A patch in which exposed aromatic and aliphatic side chains alternate with lysine and arginine poses a double problem: a binder must cover the nonpolar surface while accommodating the charges beside it. Here such a patch belongs to a plasmid stabilization system protein from Chitinophagaceae, and the binder is an antibody Fv.

Target: MPYKLVYFDEVKQDIKEAKEWYRLQLKGLEKRFAQDIKTTILRLKERPTVHAIRYKNVRIAHPDIFPYAIHFYIDESSQTIVITAITHNSRNPIFSQKRT

Starting design: VH: QVQLVQSGAEVKKPGSSVKVSCKASGYTFKLYAIHWVRQAPGQGLEWIGWIFADINMTEYNEKFKGKATITADESTNTAYMELSSLRSEDTAVYYCARREGGRGLAYWGQGTLVTVSS VL: DIQMTQSPSTLSASVGDRVTITCRSSQSLLDDDGENFLEWYQQKPGKAPKLLIYKASNLASGVPARFSGSGSGTEFTLTISSLQPDDFATYYCFQDFGLKFTFGQGTKVEVK

Backbone model:
Amino acid sequence: MPYKLVYFDEVKQDIKEAKEWYRLQLKGLEKRFAQDIKTTILRLKERPTVHAIRYKNVRIAHPDIFPYAIHFYIDESSQTIVITAITHNSRNPIFSQKRT
Amino acid sequence: QVQLVQSGAEVKKPGSSVKVSCKASGYTFKLYAIHWVRQAPGQGLEWIGWIFADINMTEYNEKFKGKATITADESTNTAYMELSSLRSEDTAVYYCARREGGRGLAYWGQGTLVTVSS
Amino acid sequence: DIQMTQSPSTLSASVGDRVTITCRSSQSLLDDDGENFLEWYQQKPGKAPKLLIYKASNLASGVPARFSGSGSGTEFTLTISSLQPDDFATYYCFQDFGLKFTFGQGTKVEVK
Repeated sequence: MPYKLVYFDEVKQDIKEAKEWYRLQLKGLEKRFAQDIKTTILRLKERPTVHAIRYKNVRIAHPDIFPYAIHFYIDESSQTIVITAITHNSRNPIFSQKRT
Repeated sequence: QVQLVQSGAEVKKPGSSVKVSCKASGYTFKLYAIHWVRQAPGQGLEWIGWIFADINMTEYNEKFKGKATITADESTNTAYMELSSLRSEDTAVYYCARREGGRGLAYWGQGTLVTVSS
Repeated sequence: DIQMTQSPSTLSASVGDRVTITCRSSQSLLDDDGENFLEWYQQKPGKAPKLLIYKASNLASGVPARFSGSGSGTEFTLTISSLQPDDFATYYCFQDFGLKFTFGQGTKVEVK
């Protein structure tokens, strides 16, 4: 009965851009970022419904260290958690996608 | 323009403490680490530590753990370094600096002379 | 911690000389992507250090072409091809591999 994980293609780019930003600031910090994200995803996978719905059917989980939001929804029919975005809480222009 | 402006020179007695400030302008303060570097008279440069306000994280040269405490105030865009239990060996110029992306420490404060004498 | 050792400690030279300064690290500064995390800084008395070279061989903005950096892994060199009056200063190597950093002890380039 464990949930499967699926990611929007855009999430791969979200992670890549965040890692590159932190690597450019301090070499090795990108690894700490990646671990914080991984730990948070594993935690939300175990108990996804403890995170309240914030908009539409999307819930938000926050990593422990890095000021990011992990956006996800639950597809109960397929037992799947769908990660839709990983965004910086303050909307850094470097991480902007489609907005100006 | 990126600018780092440090507080003025200090003269202190052994056993006291000092807090040096570094006010940043011209960029989004919390998104870049601030480094602290010292130079004793006639000596070389020593890296002390950094603070990255966005992630509330610090790192120190082991030599300065217990001696230096680095903090930041995002509301005033100011980094601080406090030196405790001052000794004559702590007499130095103290610099703050910021990296230019993946290029290195391109932006430096003017330095703060801390003199510890009896 | 990564130790950084420069040689020589002091170098006497004349305008027009080719100057070479060596820096050795106790561990490799070469990462998995083939980049060397080594920088060179120039400092004149009473002034803050100035960045010259990053990632071992890249010239920082506004730095004259007579400066060059080379080397990889544990051994690095700063070269000034034709020394100018403005180049009499102290030079430091600096490693930024990982989250803890180290300066070399410095090399003073002075008038012969």

All structures and binding changes described here are computed predictions, not observations. Numbering is sequential along each chain; binder residues carry the label VH or VL, and unlabelled residues are the target's.

The site spans a helix and loop from Trp21 to Arg32, together with Ile65 to Pro67 and the region around His88. VH covers most of the nonpolar surface, while VL meets Arg23, Leu26 and Lys27. Each design is compared with the parent sequence, the best found up to that point.

Per the model, VH K30T + F52L probably impairs recognition of the target. In the parent, VH Lys30 hydrogen-bonds to Ser90 and VH Phe52 rests against Tyr22, Gln25 and Leu29. The variant cannot be placed reliably, but leucine may cover that surface less well than a flat ring.

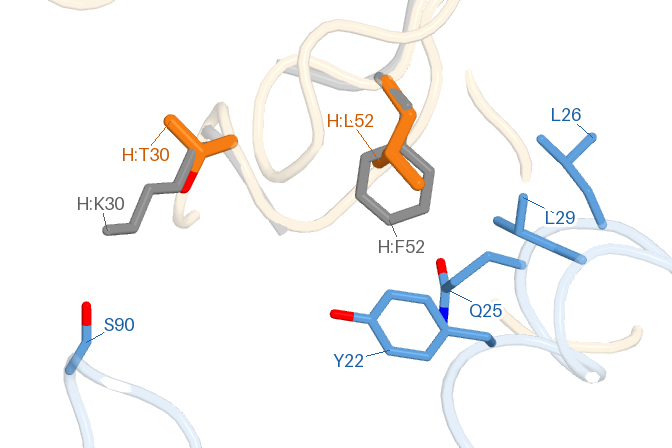
VH F52L and K30T near Tyr22, Gln25, Leu29 and Ser90, with old side chains gray, new ones orange and target residues blue. Dashes in these pictures mark polar contacts in a single prediction; the discussion ignores those that don't recur across predictions.

According to the prediction, the VH G102P + VL D31N variant binds far worse than the parent sequence. No dependable complex emerges. The amide removes the charge with which VL Asp31 pairs with Lys27, and proline restricts the backbone beside Leu24; either could be responsible.

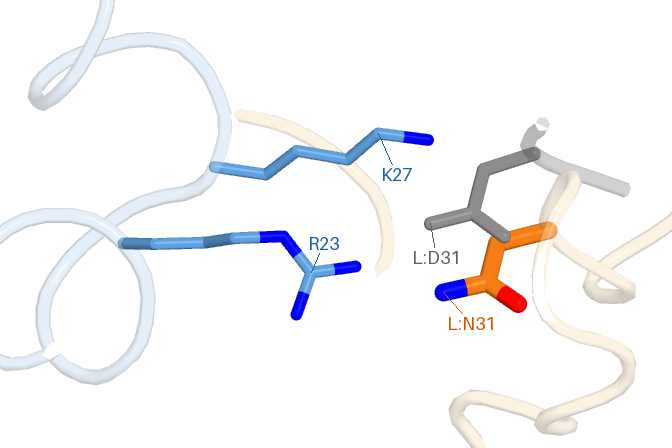
VL D31N beside Arg23 and Lys27.

If you make VH I55D + G101E, predicted binding drops sharply. VH Ile55 normally lies against Leu29 and Phe66, while VH Gly101 grazes Leu24. The new arrangement is uncertain, but carboxylates are costly to strip of water against nonpolar neighbors.

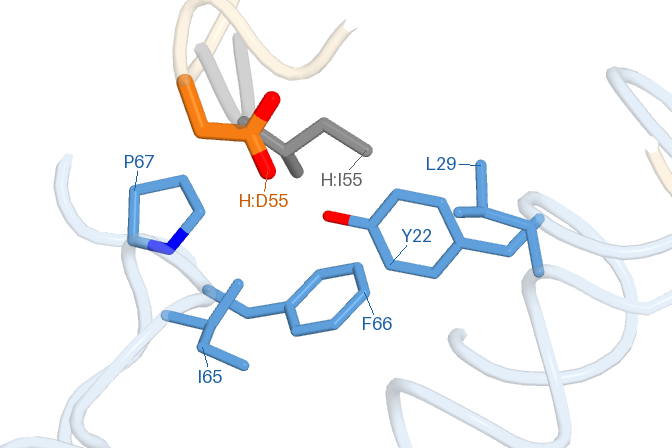
VH I55D among Leu29, Ile65 and Phe66.

The model suggests that VH I55V + G102R + VL F37M leaves recognition about intact. VH Val55 keeps Phe66 and trades Leu29 for Tyr22, and VH Met57 also reaches Phe66. VH Arg102 covers Leu24 but approaches the like charge of Lys27, which loses its contact with VL position 37. Gains and losses may cancel.

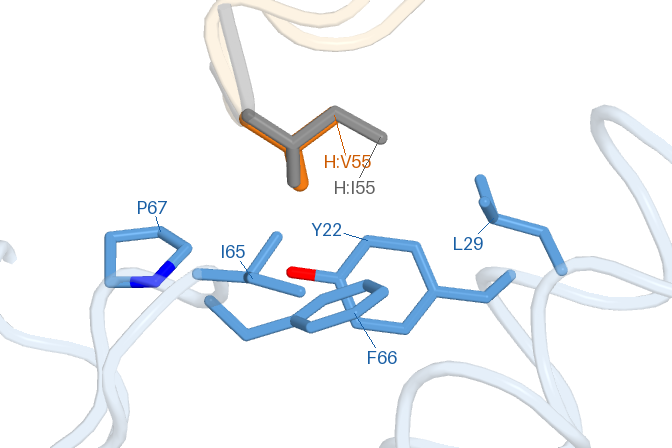
VH I55V near Tyr22, Leu29 and Phe66.

The VH I55Y + R99K + G102Q variant is predicted to bind much more weakly than the parent. With no trustworthy structure, the cause stays open. Tyrosine may crowd the space by Leu29 and Phe66, and lysine may not reproduce the hydrogen bond from VH Arg99 to the Gln25 backbone.

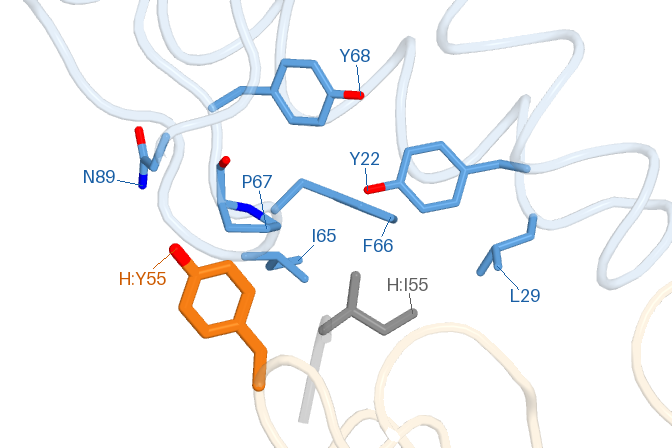
VH I55Y near Leu29, Ile65 and Phe66.

Make VH L31H + W50H + VL D31E, and computed binding goes down. The model finds no settled orientation. VH Leu31 has only glancing contacts, so likelier causes are the smaller, more polar ring replacing VH Trp50 against Leu26, or the longer acid facing Lys27.

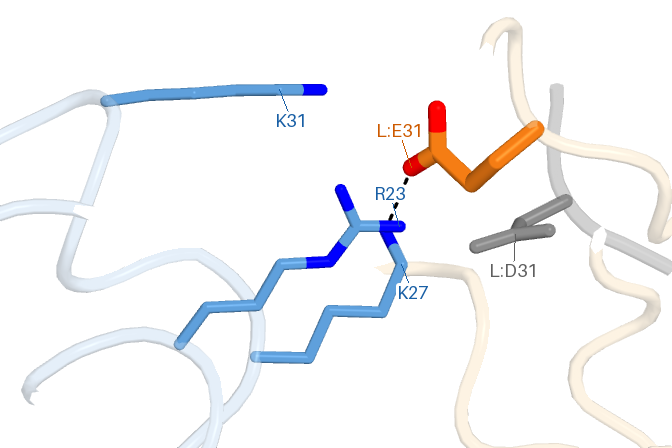
VL D31E near Arg23, Lys27 and Lys31.

Per the model, VH K30E + G101D probably leaves recognition essentially unchanged. The hydrogen bond to Ser90 disappears, and VH Asp101 merely brushes Trp21 and Gln25. That bond therefore seems dispensable, and an acid at VH 101 is not necessarily harmful.

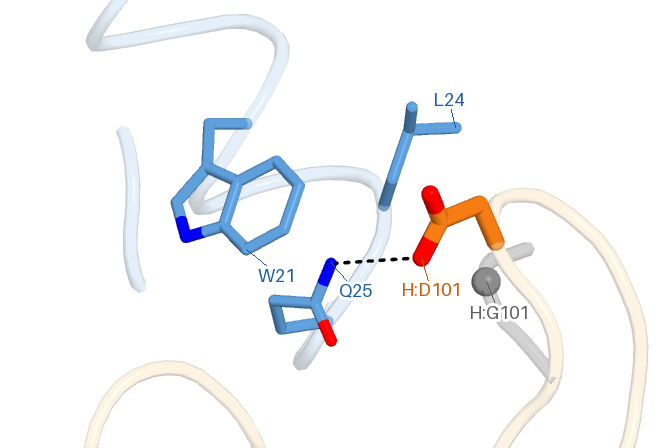
VH G101D beside Trp21, Leu24 and Gln25.

According to the prediction, VL D31Y + L99Y binds far worse than the parent sequence. One tyrosine removes the salt bridge to Lys27; the other brings a bulky, hydroxyl-bearing ring to where VL Leu99 meets Leu26 and Arg32. Without a reliable complex, their effects cannot be separated.

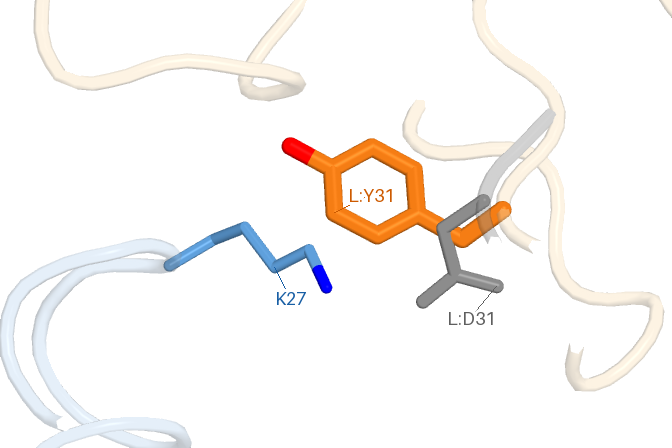
VL D31Y near Lys27, with the variant superimposed on the earlier design's pose.

If you make VH Y32N + VL D96Y + G98T + L99F, modelled binding falls steeply. Asparagine removes the ring that VH Tyr32 lays against Trp21 and Gln25, while the VL substitutions all add bulk near Leu26 and Lys27. The variant's position is unresolved, and no single substitution can be blamed.

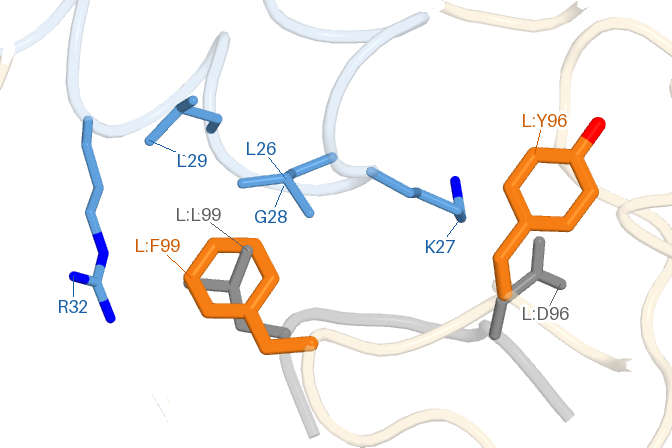
VL L99F and D96Y near Leu26, Lys27 and Arg32.

The model indicates that VH L31H + D54E + VL L99F probably enhances recognition, and this design becomes the parent. VH His31 now sits against Trp21. VH Glu54 retains the hydrogen bonds to Tyr22 and His88 and adds packing on His88, while VL Phe99 extends the contact with Leu26 and Arg32 to Gly28 and Leu29. VH Ile55 gains Ile65, although the Ser90 bond is lost. Closer packing plausibly explains the shared gain. Both VH L31H and VL L99F appeared in weaker designs, so a losing combination does not condemn each member.

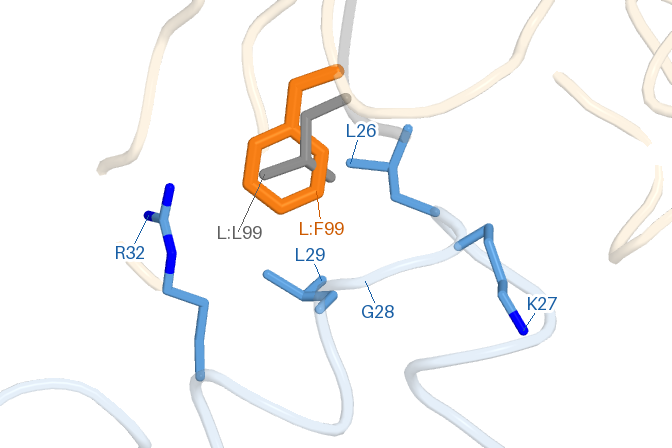
VL L99F against Leu26, Gly28, Leu29 and Arg32.

The VH Y32T + I55L + G102L variant is expected to bind worse than this new parent. VH Thr32 lets go of Trp21 and Gln25, VH Leu55 misses Ile65, and VH Leu102 touches Leu24 and Lys27 in place of a backbone hydrogen bond to Leu24. VH Phe52 and VH Glu54 also lose Tyr22. New contacts, including a salt bridge from VH Glu59 to Arg32, apparently do not compensate.

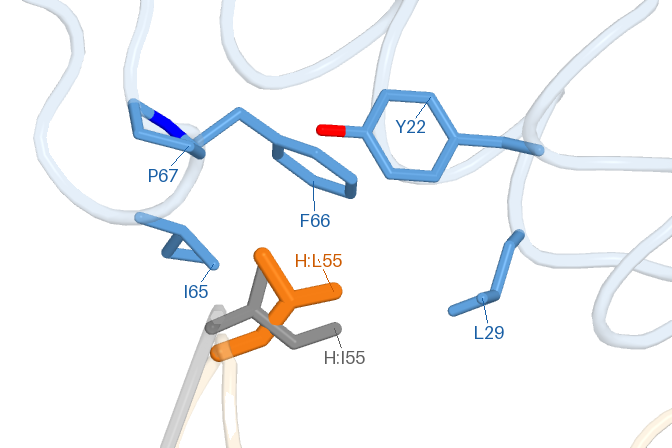
VH I55L near Leu29, Ile65 and Phe66.

With VH I55A + G101N + VL D33N, predicted binding goes down. VH Ala55 reaches Phe66 but no longer Leu29 or Ile65, and VH Asn101 only skims the helix. The salt bridges from VL Asp33 to Arg23 and Lys27 vanish, as does that from VL Asp31 to Arg23. Both thinner packing and weaker charge pairing could contribute.

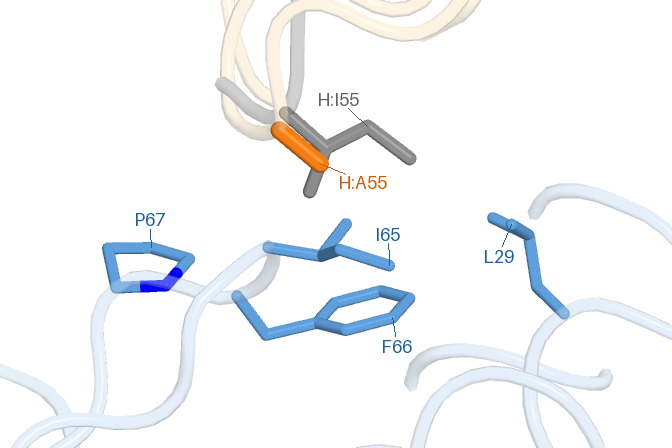
VH I55A near Leu29, Ile65 and Phe66.

Per the model, VH E54V + R99S probably impairs recognition. Valine cannot accept the hydrogen bonds that VH Glu54 receives from Tyr22 and His88, and serine gives up the bond to the Gln25 backbone. Contacts with Ile65 and Arg23 also loosen elsewhere, so the cost may extend beyond the altered positions.

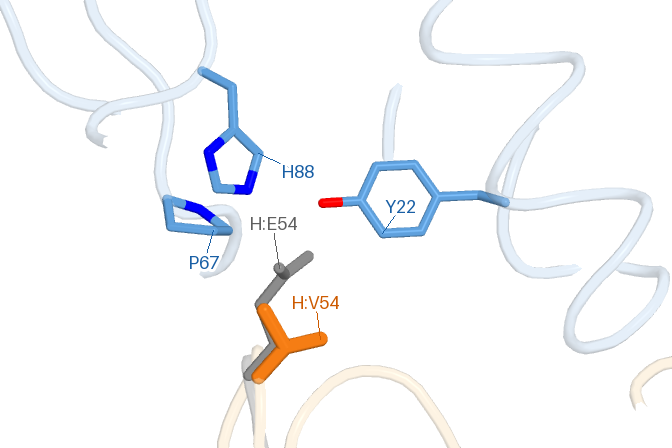
VH E54V beside Tyr22, Pro67 and His88.

According to the prediction, VH R99W + VL D33F binds far worse than the parent sequence. Large rings replace side chains that made polar contacts, with the Gln25 backbone and with Arg23 and Lys27 respectively. Crowding is conceivable, but there is no credible complex in which to check.

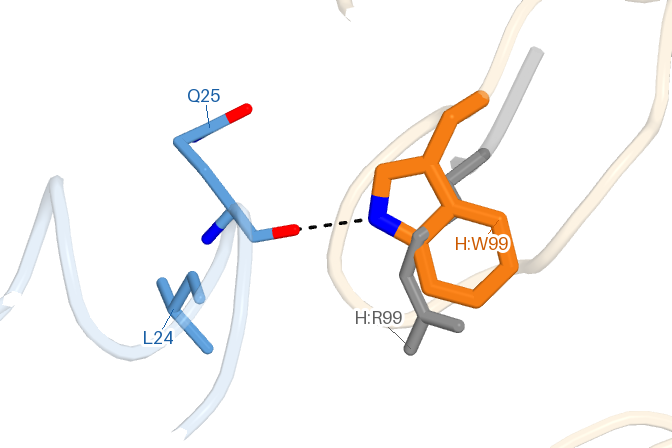
VH R99W near Leu24 and Gln25.

If you make VH G101A + VL G98D, predicted binding goes up, and both substitutions are carried forward. The methyl group of VH Ala101 turns a glancing approach to Leu24 into real packing, a plausible source of the gain. VL Asp98 finds no lasting partner, however, and VH Ile55 loses Leu29 while VL Asp31 loses its salt bridge to Lys27. The contacts explain the result only partly.

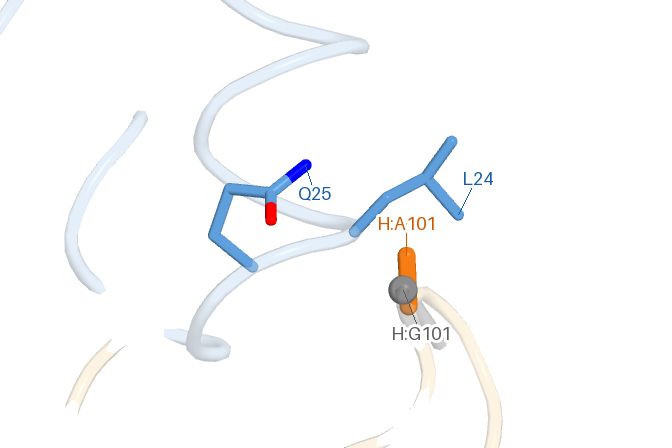
VH G101A beside Leu24 and Gln25.

The model suggests that VH R99P + VL D33K + D96N + F101L enhances recognition, making this the parent sequence. VH Arg99 was by now only loosely engaged, and its proline replacement just brushes Gln25. VL Lys33 packs against Arg23 instead of forming a salt bridge, VL Asn96 remains marginal to Lys27, and VL Leu101 releases Leu26. VH Phe52 shifts from Trp21 to Gln25, and VL Lys55 approaches the like charge of Arg23. These contacts do not account for the improvement; stiffening of the loop by proline is one untested possibility.

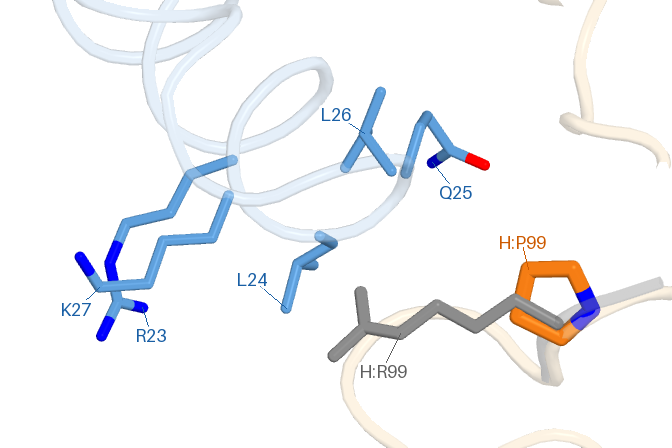
VH R99P near Leu24, Gln25 and Leu26.

The VH H31E + F52Q + VL D31Y + F97Q variant is predicted to bind far worse than the parent. VH Glu31 still meets Trp21, but VH Gln52 abandons Tyr22, Gln25 and Leu29, and VH Glu54 loses its bond to Tyr22. VL Tyr31 exchanges the Arg23 salt bridge for packing and a hydrogen bond to Glu30, while VL Gln97 hydrogen-bonds to Lys27 without the former ring's packing. The new contacts seem a poor return for the lost aromatic surface and ion pair.

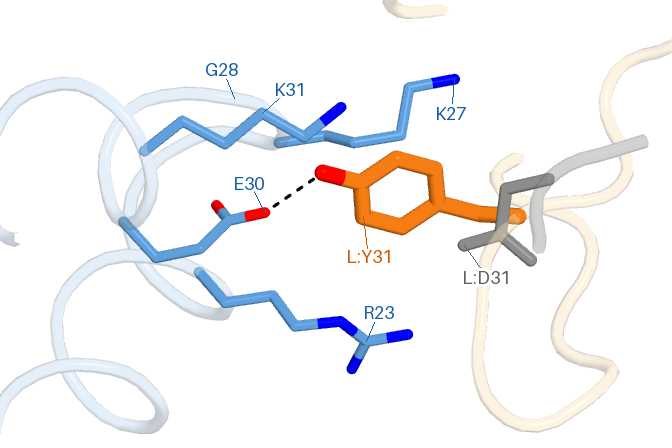
VL D31Y near Arg23, Lys27 and Glu30.

Make VH Y32Q + F52A + P99Y, and computed binding drops sharply. No convincing complex remains. VH Tyr32 and VH Pro99 only graze Gln25 in the parent, so suspicion falls on removing the VH Phe52 ring, although tyrosine could also distort the loop at VH 99.

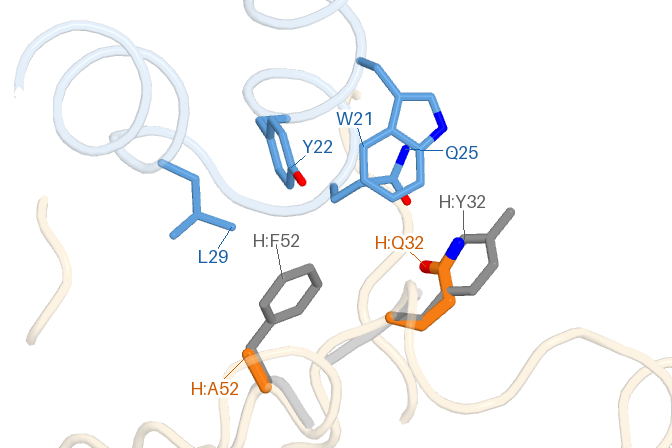
VH F52A and Y32Q near Trp21, Tyr22, Gln25 and Leu29, with the variant superimposed on the earlier design's pose.

The best design overall carries VH L31H + D54E + R99P + G101A and VL D33K + D96N + G98D + L99F + F101L. It is predicted to bind far better than the starting design, with moderate confidence in the modelled interface.

Final design: VH: QVQLVQSGAEVKKPGSSVKVSCKASGYTFKHYAIHWVRQAPGQGLEWIGWIFAEINMTEYNEKFKGKATITADESTNTAYMELSSLRSEDTAVYYCARPEAGRGLAYWGQGTLVTVSS VL: DIQMTQSPSTLSASVGDRVTITCRSSQSLLDDKGENFLEWYQQKPGKAPKLLIYKASNLASGVPARFSGSGSGTEFTLTISSLQPDDFATYYCFQNFDFKLTFGQGTKVEVK

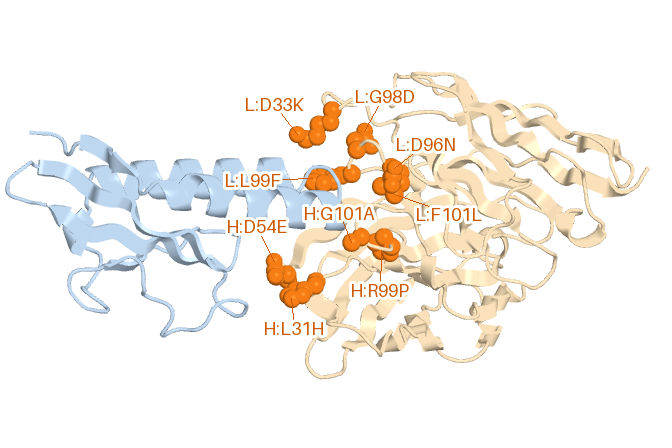
The whole final complex, with the target pale blue, the binder pale orange and side chains that differ from the start as orange spheres.

For this target, the predictions favor broad nonpolar coverage with a few well-placed acids, though every inference rests on combined substitutions. The preferred side chains are aromatic at VH 52 against Tyr22, Gln25 and Leu29, at VH 50 and VL 99 around Leu26, and at VL 97 against Lys27. VH 55 suits a β-branched aliphatic residue beside Phe66. Histidine at VH 31 covers Trp21, while alanine at VH 101 and glycine at VH 102 fit close to Leu24. The favored acids are glutamate at VH 54, for Tyr22 and His88, and aspartate at VL 31, which joins VL Glu35 at the basic Arg23 and Lys27 edge. Not every polar contact needs preserving, since those of VH Lys30, VH Arg99 and VL Asp33 are absent from the best design. The predictions argue against removing the VH Phe52 ring, replacing VL Asp31, putting charge or bulk at VH 55, or placing a large aromatic residue at VH 99.